# Minibinder design against a YCII-related domain-containing protein

The target was a YCII-related domain-containing protein, possibly a single domain of it.

Target sequence: MKYMLLIYSDENDWTQSELEKCYADSTKLTHELDANGQFLGAAPLHSVATATSVRVRDGKKLVTDGPFAETREQLGGYFLIDATDLDAAIAIAARLPSASKSTIEIRPIVELSSLPLDE

Starting minibinder sequence: GSEEEEQEEQEEELRELMRARRDFVTFTFRFMRRRYGRRNRVARRQYESHIRQMRRQYEENRSSLSPEAQEEIEDMLDDMEDVLDE

Predicted starting complex, target first:
């Protein structure tokens, strides 16, 4: 089953040395996941200062600067994985270097083979 | 200890961060291109954005870096740009 690992962190909590280690450990994990056929993608996101939020209400486009949620920890990156079950996904998430300083939210992904396009 | 030792430690930390970031984002970009196709514009734009950010960080610190560190980081950034054309 595919799982999204959503990494929530306070971007102000990281030293340069911690970021280096985070990248290095993430690289090691991605190599191991890829070797096992479990890696489907990953990306760190830019600072929340670059975020833009868009809503449509009553046919009007509403655009605001910043993230949707006003929380101390904000979405900072993701991993996309294929794991046997949730227990396996938890084990992978616990290996993320950011798990010690942030929160990893695990969401199973709905598998859609295709959507009807001829309605 | 000394002011010189502190500057050498800071330079080494920046070089290590740059190498680690390059390794991670280059691997993920090559994976995305291999898995989802060479025309994956999102993966390409994200990789280009990492190069731009790393180049900006380098330029902000350039005057405090040894010639050896400058050469390594410039070569690293050039190598990353070459990956775009693979």

All structures and binding outcomes described here were computed, and none was measured in an experiment.

## Round 1: Ala20Ile

Ala20, on the binder's first helix, rested against target Glu20 and was changed to isoleucine. The variant came out far behind the starting design in the prediction. It could not be placed reliably on the target, possibly because the helices approached too closely here to admit a larger side chain. The starting design remained the incumbent.

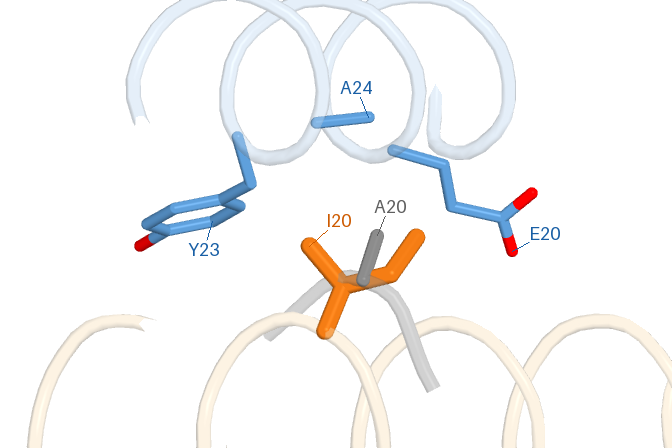
Ala20Ile beside target Glu20, Tyr23 and Ala24, with the old side chain in gray, the new one in orange and target residues in blue. Only one of the repeated predictions is pictured each time, with dashes for its possible hydrogen bonds; some don't hold up in repeat predictions, and the text doesn't count them.

## Round 2: Ser49Leu

Leucine replaced Ser49, which sat on the binder's second helix and hydrogen-bonded to target His46. Predicted binding was essentially unchanged, and serine stayed. The leucine lay against the same histidine, so nonpolar contact with the ring may have made up for the lost hydrogen bond.

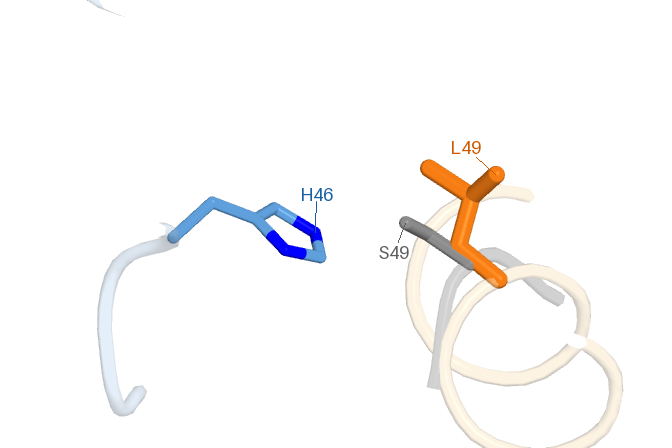
Ser49Leu next to target His46.

## Round 3: Phe24Gln

Binder Phe24, nestled among target Tyr23, Ser26, Thr27, Pro44 and Phe79, became glutamine. This design was expected to be a much weaker binder than the incumbent. No dependable binding arrangement emerged. The ring had bridged helix and strand residues of the target, and a flexible polar amide was probably a poor filler for that largely hydrophobic site.

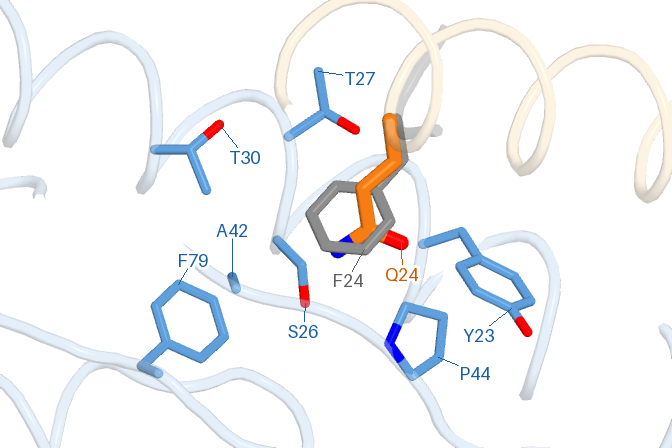
Phe24Gln amid target residues including Tyr23, Ser26, Thr27, Pro44 and Phe79.

## Round 4: Phe27Gln

Glutamine took the place of binder Phe27, whose ring lay across target Thr30, His31, Asp34 and Phe39. The modelled interaction got weaker, and the change was dropped. The binder's position became uncertain, leaving no new contacts to interpret. Although partly polar, this patch seemed to favor the broad face of an aromatic ring over an amide.

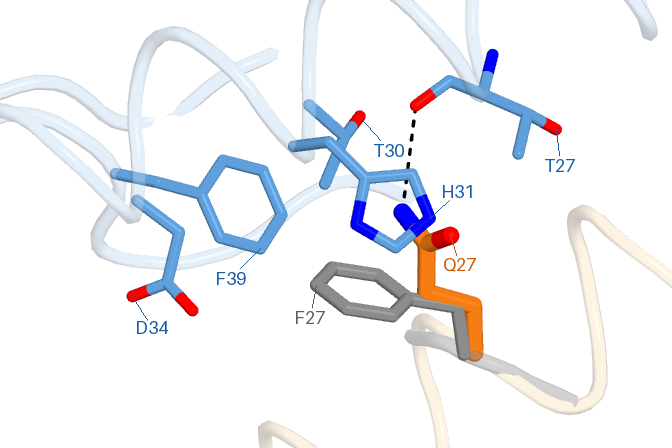
Phe27Gln with target Thr27, Thr30, His31, Asp34 and Phe39.

## Round 5: Phe24Val + Phe27Tyr

Binder Phe24, in the site around target Tyr23, Pro44 and Phe79, became valine, while binder Phe27, beside target His31 and Asp34, became tyrosine. The pair was predicted to diminish binding sharply and was set aside. There was no trustworthy model of the complex. Valine may have been too short to fill the ring's space, though this round could not separate the two changes.

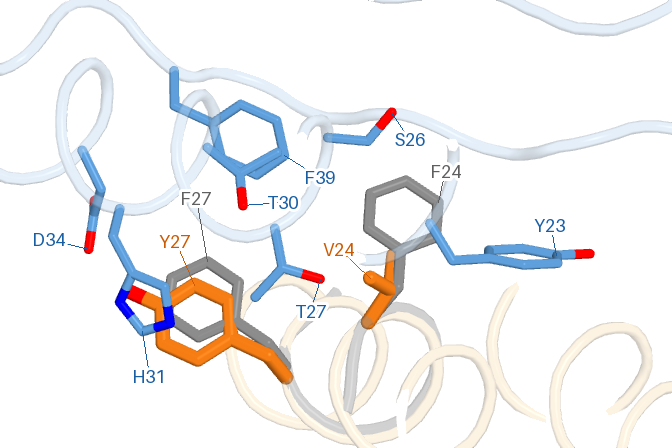
Phe24Val + Phe27Tyr laid onto the incumbent's pose, near target Tyr23, Thr27, His31, Asp34 and Phe39.

## Round 6: Leu14Ser

Leu14 on the binder's first helix only grazed target Gln16 and was exchanged for serine. The prediction put the variant level with the incumbent, which was retained. Serine made similarly faint contact with that glutamine, suggesting that the position was too peripheral for size or polarity to matter much.

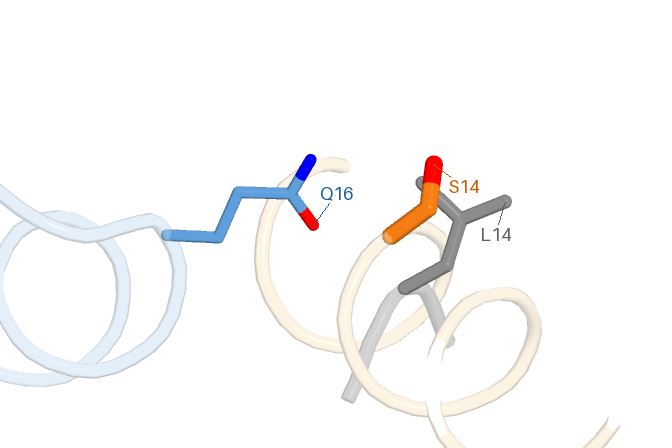
Leu14Ser near target Gln16.

## Round 7: Phe27Trp + Phe31Asn

Tryptophan replaced binder Phe27, which touched target Thr30, His31, Asp34 and Phe39, and asparagine replaced binder Phe31, which touched target Asp34, Phe39 and Leu40. The variant came out behind the incumbent in the prediction.

Trp27 kept the old ring's partners and added a hydrogen bond to target His31. Asn31 hydrogen-bonded to target Asp34 and still met Phe39, but lost Leu40. Elsewhere, binder Met32 reached target Gly41, and binder Arg35 formed a salt bridge with target Asp34 and a hydrogen bond to the Phe39 backbone. Polar contacts must compete with water, so these gains may not have repaid the lost hydrophobic packing, but neither change was tested alone.

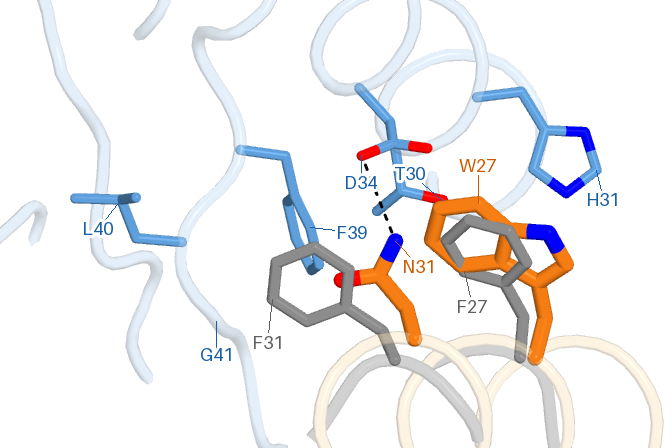
Phe27Trp + Phe31Asn facing target Thr30, His31, Asp34, Phe39, Leu40 and Gly41.

## Round 8: Ala20Phe + Phe27His

Binder Ala20, against target Glu20, became phenylalanine, and binder Phe27, over target Thr30, His31, Asp34 and Phe39, became histidine. The modelled interaction got much weaker than the incumbent's, with no convincing placement of the binder. Crowding at binder position 20 would agree with round 1, although the smaller, more polar histidine ring could also have contributed.

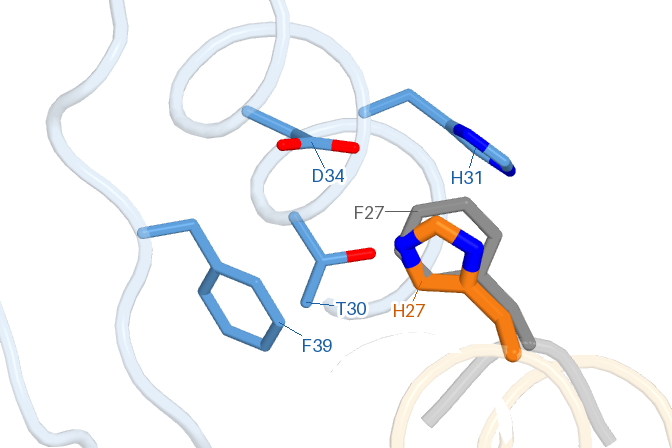
The Phe27His change with target Thr30, His31, Asp34 and Phe39.

## Round 9: Leu17Tyr + Ala20Tyr

Tyrosines replaced binder Leu17, which packed among target Gln16, Leu19, Glu20 and Tyr23, and binder Ala20, which shared the Glu20 contact. A far weaker binder was expected, and neither change was kept. How it would sit on the target was unclear. Two bulky rings a helical turn apart plausibly held the binder away from the target's helix.

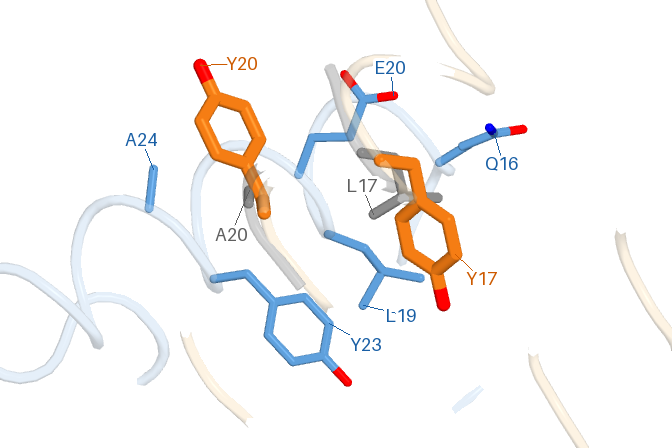
Leu17Tyr + Ala20Tyr opposite target Gln16, Leu19, Glu20, Tyr23 and Ala24.

## Round 10: Arg21Val + Arg35Phe

Binder Arg21, which leaned on target Tyr23, became valine, and binder Arg35, which just brushed target Leu40, became phenylalanine. Together they were predicted to diminish binding, so both arginines stayed. The complex was too uncertain to show new contacts. Valine may have lacked the reach to lie along the tyrosine ring, but removing two positive charges near an acidic target was another possible cause.

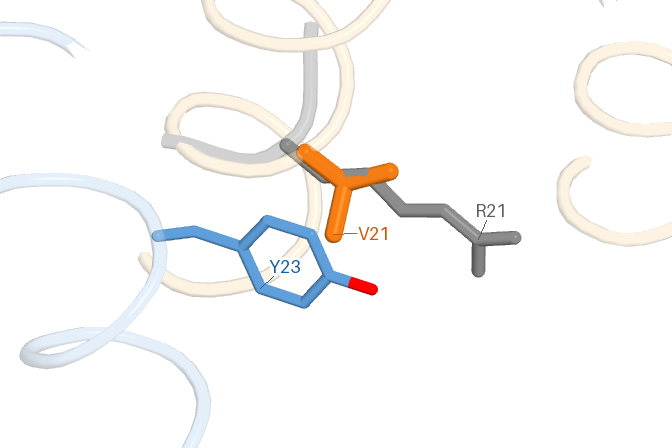
The Arg21Val change beside target Tyr23.

## Round 11: Leu17Tyr + Ala20Met

Binder Leu17, in contact with target Gln16, Leu19, Glu20 and Tyr23, again became tyrosine, while binder Ala20, next to target Glu20, became methionine. In the prediction this design fell far behind the incumbent and found no well-defined seat on the target. Even flexible methionine may have been too large. Every enlargement of Ala20 had fared badly, although only isoleucine was tried alone.

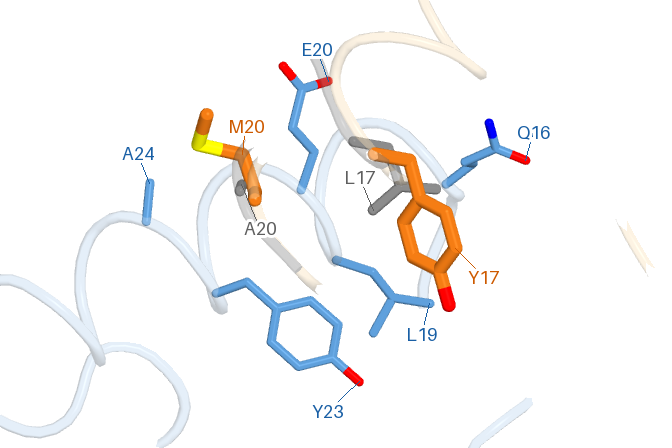
Leu17Tyr + Ala20Met alongside target Gln16, Leu19, Glu20, Tyr23 and Ala24.

## Round 12: Arg21Lys + Phe27Tyr

Lysine replaced binder Arg21, which lay on target Tyr23, and tyrosine replaced binder Phe27, which covered target Thr30, His31, Asp34 and Phe39. The pair was predicted to boost binding, and this design became the incumbent.

Lys21 preserved the contact with target Tyr23. Tyr27 still rested on target Thr30 and His31, no longer packed against Phe39, and hydrogen-bonded to Asp34. Binder Val25 also came into contact with target Pro44. A hydroxyl suited to a carboxylate, added without sacrificing the ring, offered a likely explanation, though lysine's share could not be separated. The result also pointed to Phe24Val as the main liability in round 5.

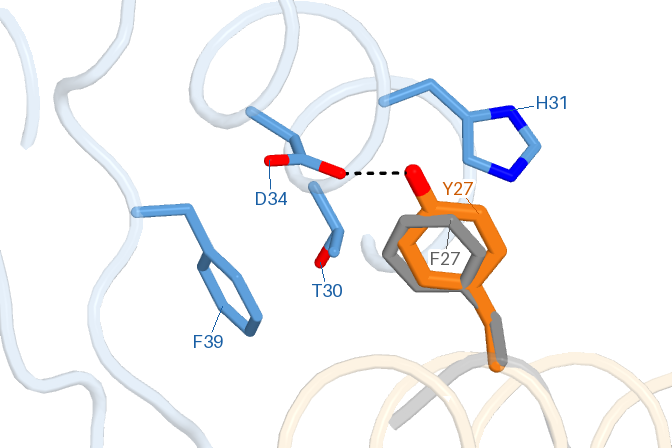
The Phe27Tyr change among target Thr30, His31, Asp34 and Phe39.

## Round 13: Phe31Ile

In the new incumbent, binder Phe31 lay against target Asp34, Phe39 and Leu40, and it was changed to isoleucine. The modelled interaction weakened, and phenylalanine was retained. Ile31 reached target Asp34 and Phe39 but not Leu40. Binder Tyr27 gained a hydrogen bond to target His31, and binder Thr28 met target Phe39. As in round 7, the Leu40 contact went with the ring, suggesting that this position needed reach as well as hydrophobicity.

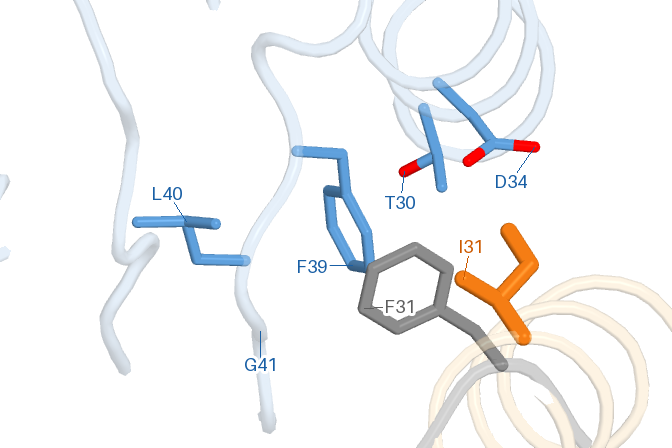
Phe31Ile with target Thr30, Asp34, Phe39, Leu40 and Gly41.

## Round 14: Tyr36Val

Binder Tyr36, which hydrogen-bonded to the backbone of target Leu40, became valine. The variant was expected to be a weaker binder than the incumbent. Val36 made no lasting contact with the target, probably because it had neither the length nor the hydroxyl needed to engage that strand's backbone.

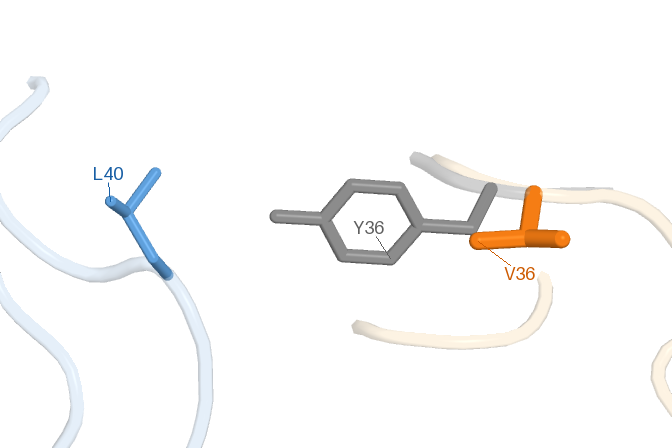
Tyr36Val near target Leu40.

## Round 15: Val25Leu

Binder Val25, touching target Pro44 since round 12, was lengthened to leucine. This design came out ahead in the prediction and took over as the incumbent. Leu25 kept the proline contact, while His50 on the binder's second helix gained a hydrogen bond to the backbone of target Pro44 and packing against target His46. Leucine's extra reach may have helped both helices settle around the proline, and its greater preference for helices could also have contributed.

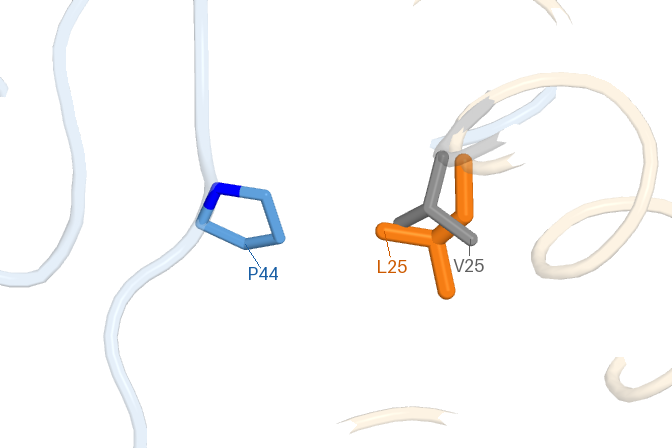
Val25Leu against target Pro44.

## Round 16: Phe24Gln + Thr28Asp

Binder Phe24, surrounded by target Tyr23, Ser26, Thr27, Pro44 and Phe79, became glutamine, and binder Thr28, which skimmed target Phe39 and Ala42, became aspartate. The modelled interaction became far weaker, and the incumbent stood. No credible bound arrangement was found. Phe24Gln alone had caused a large predicted loss in round 3, so any further cost of placing a charge near nonpolar residues remained unknown.

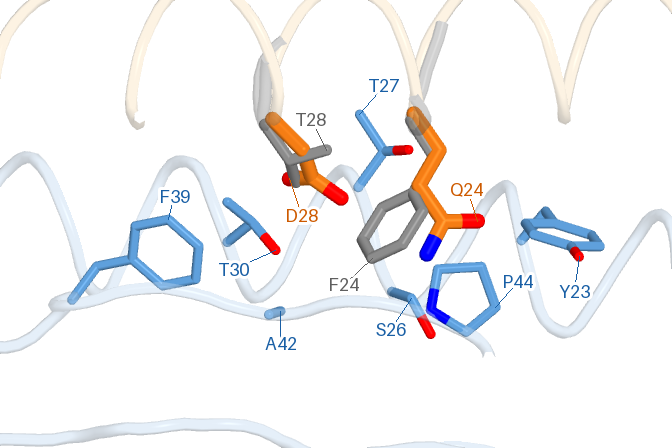
Phe24Gln + Thr28Asp superimposed on the incumbent's pose, near target Tyr23, Thr27, Phe39, Ala42 and Pro44.

## Round 17: Arg56Ala

Arg56 on the binder's second helix had no persistent partner on the target and was trimmed to alanine. Expected binding stayed about the same, and the change was not adopted. Alanine likewise made no stable contact, consistent with a position outside the interface.

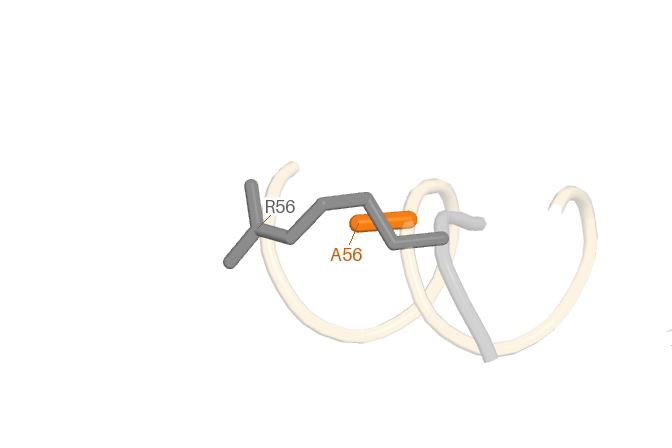
Arg56Ala, with no target residue near enough to be drawn.

## Round 18: Thr28Val + Gln46His

Binder Thr28, lightly touching target Phe39 and Ala42, became valine, and binder Gln46, which had no regular contact with the target, became histidine. The variant was roughly even with the incumbent in the prediction and did not replace it. Val28 remained at the fringe of the same residues, while the new histidine packed against target Ala43 and hydrogen-bonded to the backbone of target Pro44. The contacts did not explain why these additions brought no gain.

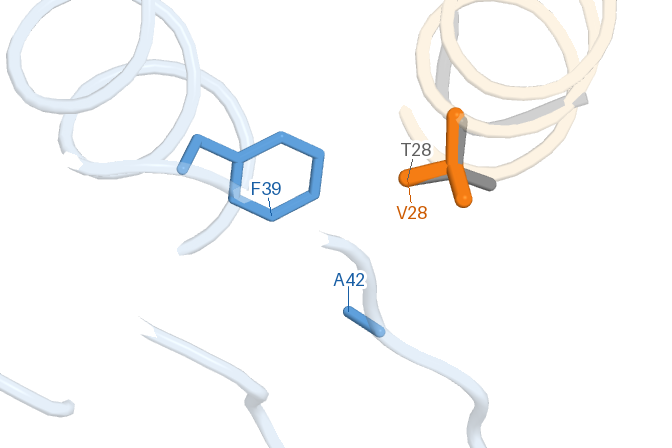
The Thr28Val change beside target Phe39 and Ala42.

## The resulting design: Arg21Lys + Val25Leu + Phe27Tyr

The best design carried the changes from rounds 12 and 15. It came out far ahead of the starting design in the prediction, and its interface was modelled with confidence.

Final sequence: GSEEEEQEEQEEELRELMRAKRDFLTYTFRFMRRRYGRRNRVARRQYESHIRQMRRQYEENRSSLSPEAQEEIEDMLDDMEDVLDE

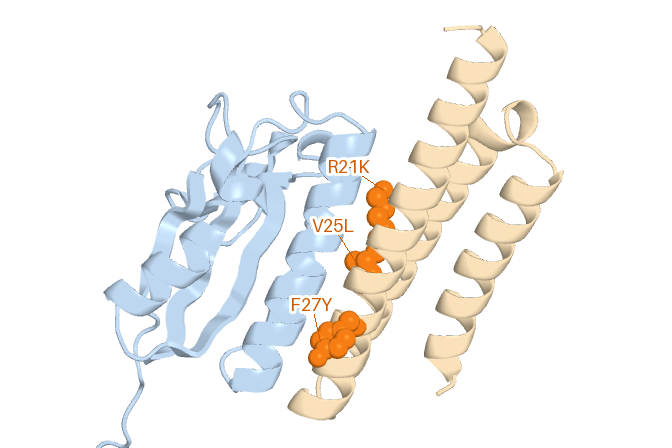
The whole final complex, with the target in pale blue, the binder in pale orange and the side chains from Arg21Lys + Val25Leu + Phe27Tyr as orange spheres.

## What this target wants from a binder

The predictions favored a first helix with compact side chains at one end of its binding face and aromatic rings along the rest. Binder Leu17 and a small Ala20 fitted against the target helix around Glu20 and Tyr23, with the long chain of binder Lys21 also lying on that tyrosine. At the center, binder Phe24 filled the site between target Tyr23, Pro44 and Phe79, and leucine was preferred to valine at binder position 25, beside the proline.

Farther along, the favored binder had an aromatic Tyr27 able to hydrogen-bond to target Asp34, a Phe31 ring reaching target Phe39 and Leu40, and Tyr36 bonding to that leucine's backbone. On the second helix, binder Ser49, His50 and Gln53 met the region of target Pro44 and His46, with leucine also tolerated at position 49. Serine at binder position 14, alanine at 56 and the pair Thr28Val + Gln46His made little predicted difference.

The predictions argued against bulk at binder position 20 and against removing the rings at 24, 27, 31 or 36. Added hydrogen bonds accompanied predicted gains only in designs that kept all of those rings.